# Side-chain replacements in a minibinder against a Megamonas DUF2321 protein

The target was a DUF2321 domain-containing protein from Megamonas.

Target sequence: MCEKSYETAQICENGHIITIRYNSEKHEQEHFCSKCGTKTFTECKYCHEPIKGSLVIKSRSLNLISGYYDDYASPYEIETKHYDEYFKMPYYCYNCGKPYPWTEALLTETSELIDLMSELTTEQKNELKKYIPNIIVEKSSTKSSAIKISKLLKPVEKSLVDALMSTLSGKVVESALSFLPW

Starting binder sequence: QNPYERRARALILLAVSAEQSGKMSGSKLRRLINIILRRIGRLSPRSQRSVSRFAARQMRRARQ

Structure prediction before any mutation:
Amino acid sequence: MCEKSYETAQICENGHIITIRYNSEKHEQEHFCSKCGTKTFTECKYCHEPIKGSLVIKSRSLNLISGYYDDYASPYEIETKHYDEYFKMPYYCYNCGKPYPWTEALLTETSELIDLMSELTTEQKNELKKYIPNIIVEKSSTKSSAIKISKLLKPVEKSLVDALMSTLSGKVVESALSFLPW
Amino acid sequence: QNPYERRARALILLAVSAEQSGKMSGSKLRRLINIILRRIGRLSPRSQRSVSRFAARQMRRARQ
Repeated sequence: MCEKSYETAQICENGHIITIRYNSEKHEQEHFCSKCGTKTFTECKYCHEPIKGSLVIKSRSLNLISGYYDDYASPYEIETKHYDEYFKMPYYCYNCGKPYPWTEALLTETSELIDLMSELTTEQKNELKKYIPNIIVEKSSTKSSAIKISKLLKPVEKSLVDALMSTLSGKVVESALSFLPW
Repeated sequence: QNPYERRARALILLAVSAEQSGKMSGSKLRRLINIILRRIGRLSPRSQRSVSRFAARQMRRARQ
């Protein structure tokens, strides 16, 4: 019988991962991020649900030793834990759907850069802002959003495009990377 | 030394060059630099001061 559960993740305001096994890796815990000094979080700031860390798979088996006549025999449970090595940065709380602090920071910075793009109309700026979330989390609209972002950015001055791409660097899902103007 | 500082400095150079060639207004340049500085300041106040001094030097050189 296998049981699946999640450890808690601890992540700073800038999205640096402190630990994905907060409950079991107590020595790794940091009140403030050692890389950037910002506060760390273990739960959604809106609904307080723990941030999902690594997946833990627990298997329980009964170790039976033979016979009623074996005075040293005692059944006991053996618990085996397996931790999933892969961790994807979560951007939205799975419980309430609201953005995590590093997501808010990212979306705010991209929005500020987009507002500087005087080559775009207000409607085009709003479209561009709408597409950005679709390339940081994999969705059915991820590829089309990346293509539309690239088209909207064509008339925009290069330093602004490069600033936006720098803000997004390392945060864009794999399927969208080749469509963007890096 | 810091890769975040190197990237910020590269962006500032590109933006100053764009302003010198007329592709970006001076007010837009200052707004973009402030966004860059705010981002780097989240990483480290020391990095922000270093990049801020660099930006000021580049803008001064562009005016001369």

All structures and outcomes were computed, with effects judged by comparing predicted interfaces, and none was measured.

## Helix 2 and the target surface from Asn14 to Ser118

The first variant changed binder arginine 38 to methionine. In helix 2 of the starting design, Arg38 formed a salt bridge with target Glu112. The result was a poorer predicted binder. Methionine found no steady partner, and binder Leu32 and Ile35 lost contact with target Leu116. Removing the charge that complemented Glu112 probably loosened this stretch of helix.

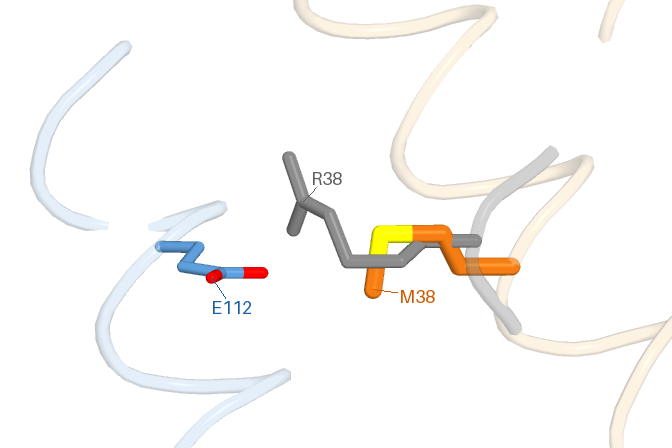
Binder arginine 38 to methionine beside target Glu112, with the old side chain in gray, the new one in orange and target residues in blue. These views use one predicted model apiece and draw its polar contacts as dashes; some don't hold up in repeat predictions, and the text doesn't count them.

Also on the starting design, lysine 28 to glutamine replaced a helix 2 residue that lay against target Leu116 and hydrogen-bonded to its backbone and to target Ser118. This variant was a better predicted binder and became the current lead. Glutamine kept the hydrogen bonds, and binder Met24 gained contact with target Leu160, although binder positions 28, 32 and 35 no longer packed against Leu116. A neutral amide may supply these bonds at a lower desolvation cost than a charged amine.

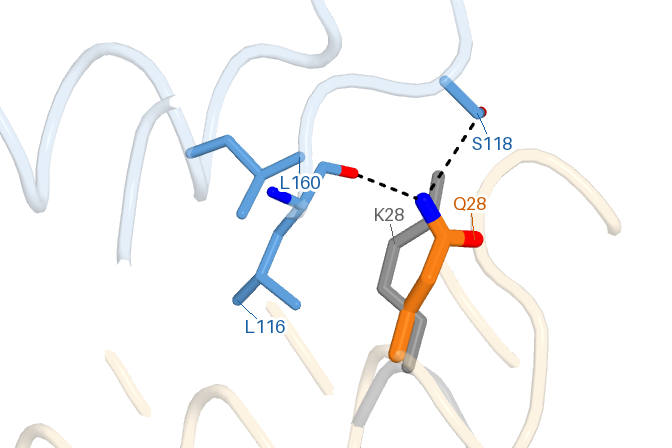
Binder lysine 28 to glutamine, with target Leu116, Ser118 and Leu160.

Glutamine 28 to leucine was then combined with arginine 42 to serine. Gln28 bonded to target Leu116 and Ser118, while Arg42, farther along helix 2, hydrogen-bonded to target Asn14 and paired with target Glu109. The combination gave a far poorer predicted binder than the current lead, with no reliable placement on the target. Leucine has no hydrogen-bonding side chain and serine is short and uncharged, so either replacement could have been responsible.

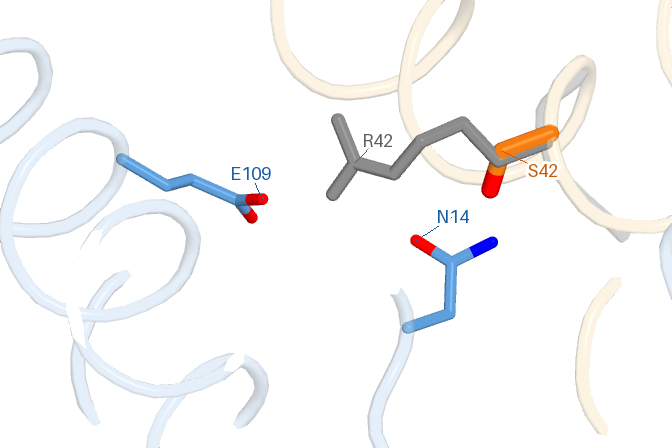
Binder arginine 42 to serine, overlaid on the earlier pose, with target Asn14 and Glu109.

## Both helices along target residues 157 to 167

In helix 1, arginine 7 to threonine altered a binder residue that only grazed target Ser166. A far poorer predicted binder resulted, and its position on the target was uncertain. So marginal a contact does not explain the loss, though threonine's short, branched side chain may suit a helix poorly.

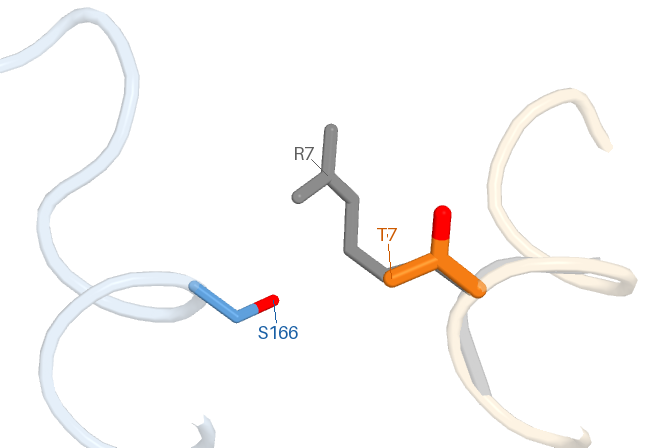
Binder arginine 7 to threonine, overlaid on the earlier pose, with target Ser166.

Alanine 18 to valine enlarged a helix 1 residue that rested against target Glu157. Compared with the current lead, this was a far poorer predicted binder, for which no dependable arrangement emerged. Valine may have crowded a close approach to the target, or its branching may have strained the helix.

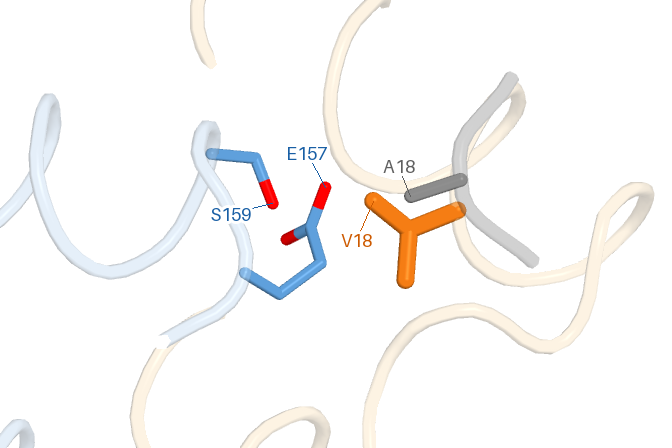
Binder alanine 18 to valine, overlaid on the earlier pose, with target Glu157 and Ser159.

On helix 2, Arg39 lay against target Glu109 and hydrogen-bonded to target Ser166. Changing arginine 39 to tryptophan produced a far poorer predicted binder. The complex could not be modelled with confidence. A rigid aromatic side chain probably could not reproduce arginine's flexible, polar link between these parts of the target.

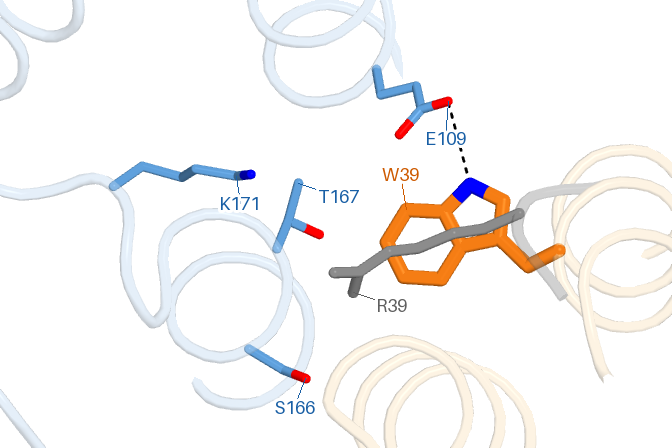
Binder arginine 39 to tryptophan, with target Glu109, Ser166, Thr167 and Lys171.

Leucine 14 to glutamate introduced a charge in helix 1, where the leucine had packed against target Lys158 and Ser159. The variant proved a better predicted binder and took over as the current lead. Glu14 formed a salt bridge with Lys158 and lay against target Ser159 and Asp162. Binder Arg7 gained a hydrogen bond to the Asp162 backbone, while binder Arg42 lost its hydrogen bond to target Asn14. Pairing with the lysine apparently outweighed the nearby negative charge of Asp162.

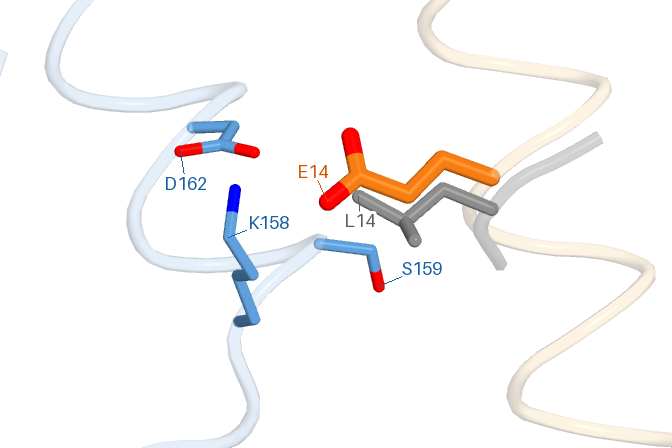
Binder leucine 14 to glutamate, with target Lys158, Ser159 and Asp162.

## The target's His16 and Lys35 loops and the adjoining helices

Leucine 43 to alanine shortened a helix 2 residue that only brushed target His16, Lys35 and Cys36. The variant was a comparable predicted binder, and the replacement was not kept. Alanine made faint contact with target Cys36, Gly37 and Thr38, and binder Arg7 lost its bond to the target Asp162 backbone. Leucine's hydrophobic bulk seemed to contribute little here.

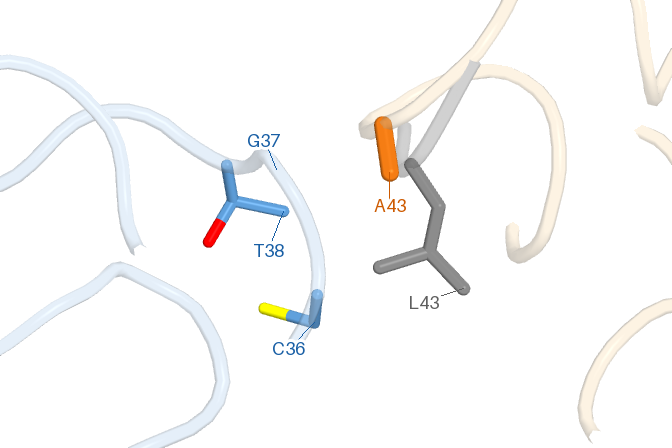
Binder leucine 43 to alanine, with the old binder overlaid on the new pose and target Cys36, Gly37 and Thr38 drawn.

Arginine 7 to glutamate was tested together with leucine 43 to glutamate. In the current lead, Arg7 bonded to the backbone of target Asp162, and Leu43 lightly touched the target's His16 and Lys35 loops. This pair made a better predicted binder, and both replacements were carried forward. Glu7 hydrogen-bonded to target Ser166, while Glu43 hydrogen-bonded to target His16 and formed a salt bridge with target Lys35. The new polar pairings plausibly explained the gain, although their separate contributions were unknown. Position 7 evidently did not require a positive charge, so the earlier threonine result more likely reflected length or shape.

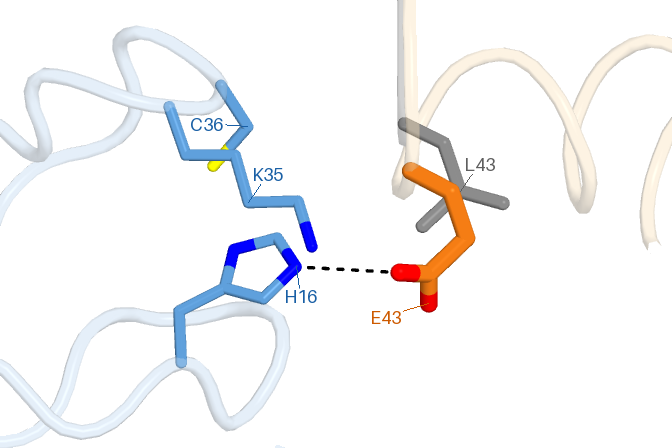
Binder leucine 43 to glutamate, with target His16, Lys35 and Cys36.

Another variant joined arginine 31 to isoleucine with arginine 39 to tyrosine, both in helix 2. Arg31 had rested on target Leu116, and Arg39 had paired with target Glu109 and hydrogen-bonded to target Ser166 and Thr167. It was a far poorer predicted binder than the current lead. The binder shifted, bringing Ile31 against target Tyr69 and Tyr39 against target Ser74 and Pro75, and binder Gln28 lost its bond to target Ser118. Loss of the Arg39 network would fit the tryptophan result, but isoleucine could also have contributed.

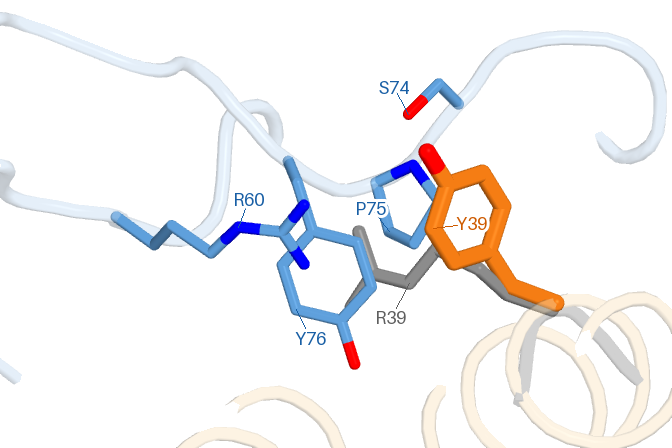
Binder arginine 39 to tyrosine, with the old binder overlaid on the new pose and target Arg60, Ser74, Pro75 and Tyr76 drawn.

Alanine 15 to glutamine accompanied arginine 42 to threonine. Ala15, in helix 1, just reached target Ser159, whereas Arg42 lay against target Asn14 and formed a salt bridge with target Glu109. Together they yielded a far poorer predicted binder. Gln15 grazed target Ser159 and Ala163, and Thr42 kept the Asn14 contact without the salt bridge. Binder Leu32 regained target Leu116, but binder Leu11 lost target Ala163 and binder Gln28 lost target Ser118. As with serine at position 42, the missing charge was a plausible cause, though added bulk at position 15 could not be excluded.

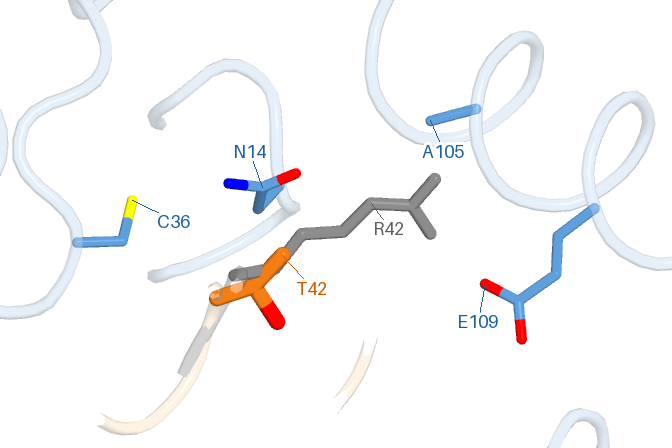
Binder arginine 42 to threonine, with target Asn14, Cys36, Ala105 and Glu109.

## The binder loop and its flanking helices

In the loop between the binder's helices, lysine 23 to arginine exchanged a residue that lay against target Glu157. The variant was an essentially equivalent predicted binder, so lysine stayed. Arginine formed a salt bridge with Glu157, but competition from water may have left little net benefit.

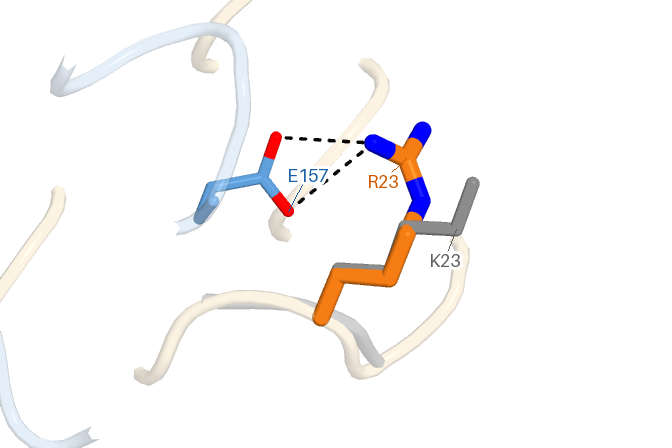
Binder lysine 23 to arginine, with target Glu157.

Methionine 24 to leucine, in the same loop, was paired with arginine 31 to glutamine in helix 2. The original residues touched target Leu160 and Leu116, respectively. Neither a better nor a poorer predicted binder emerged, and the current lead was retained. Leu24 contacted target Leu160 and Glu157, and Gln31 still rested on Leu116. Preserved packing probably sufficed, suggesting that the charge at position 31 was dispensable.

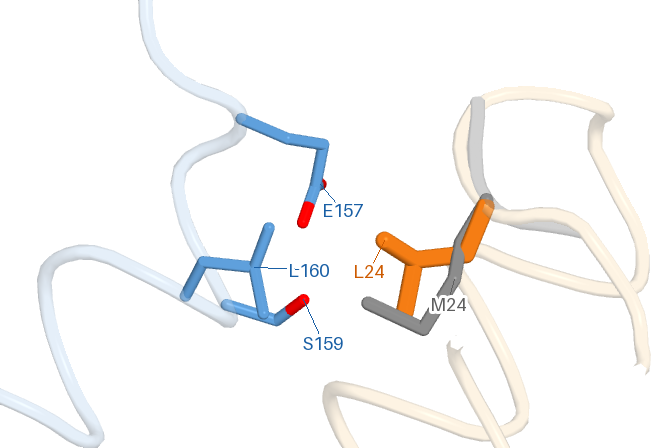
Binder methionine 24 to leucine, with target Glu157, Ser159 and Leu160.

Arginine 9 to methionine changed a helix 1 residue with no persistent target contact. This gave a similar predicted binder and was not adopted. Methionine also stayed clear of the target, consistent with a position outside the interface.

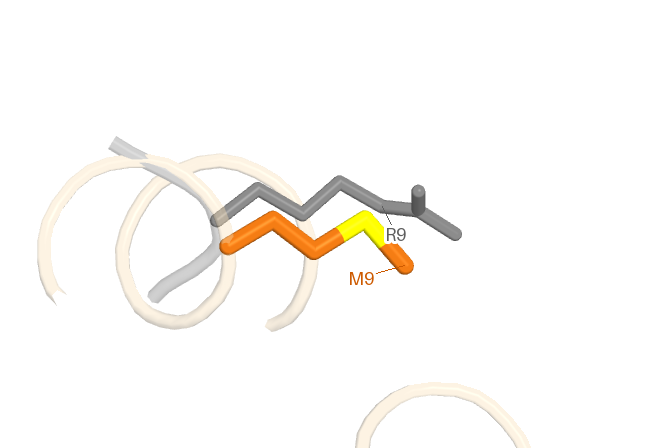
Binder arginine 9 to methionine, with no target residue near enough to draw.

Isoleucine 35 to valine was combined with glutamate 43 to phenylalanine in helix 2. Binder Ile35 packed against target Glu109, Glu112 and Leu113, and binder Glu43 bonded to target His16 and Lys35. The outcome was a poorer predicted binder than the current lead. Valine no longer reached Glu109, and Phe43 lay against target Asn14, which binder Arg42 ceased to touch. Reduced packing, the lost polar pairings or both could have accounted for the decline.

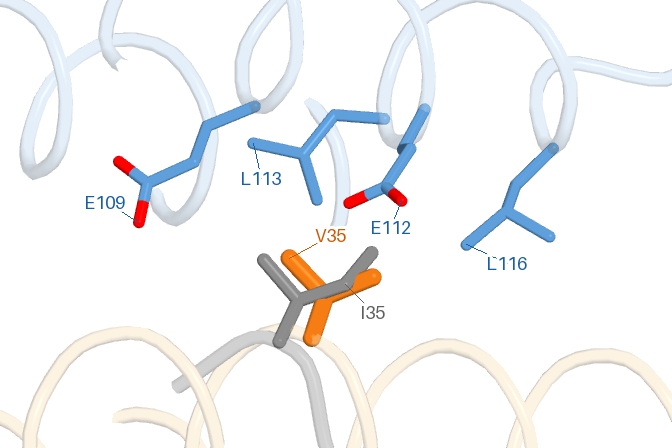
Binder isoleucine 35 to valine, with target Glu109, Glu112, Leu113 and Leu116.

## The whole interface

The best design carried arginine 7 to glutamate, leucine 14 to glutamate, lysine 28 to glutamine and leucine 43 to glutamate. It was a far better predicted binder than the starting design, with a confidently modelled interface.

Final binder sequence: QNPYEREARALILEAVSAEQSGKMSGSQLRRLINIILRRIGRESPRSQRSVSRFAARQMRRARQ

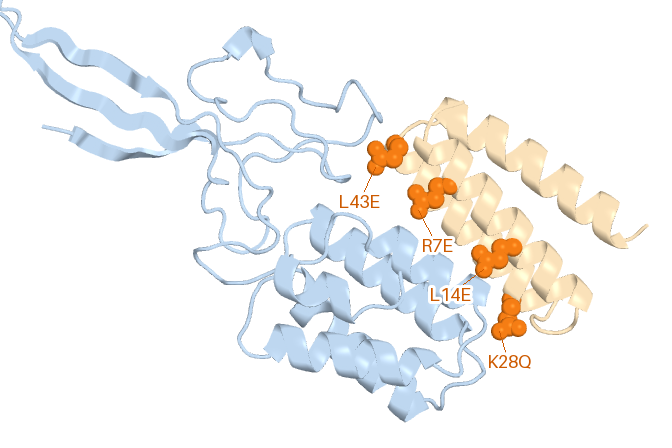
The final complex, with the target in pale blue, the binder in pale orange and side chains differing from the start as orange spheres.

The predictions favored charges matched to each part of the target. Binder Arg38, Arg39 and Arg42 served the acidic patch of target Glu109 and Glu112, while binder Glu14 and Glu43 met target Lys158 and Lys35. Hydrogen-bonding side chains suited binder position 28, where glutamine engaged target Leu116 and Ser118, and position 7, where glutamate reached target Ser166. The support for Glu7, Arg42 and Glu43 came from paired replacements.

Hydrophobic contact came from binder Leu11 against target Ala163, binder Met24 and Leu32 against target Leu160, and binder Ile35 against target Leu113, although Leu11 and Leu32 were never varied. Binder positions 9, 23, 24 and 31 tolerated some change. The predictions favored keeping alanine at position 18 and avoiding threonine at 7, methionine at 38, aromatic residues at 39 and, less certainly, short uncharged side chains at 42.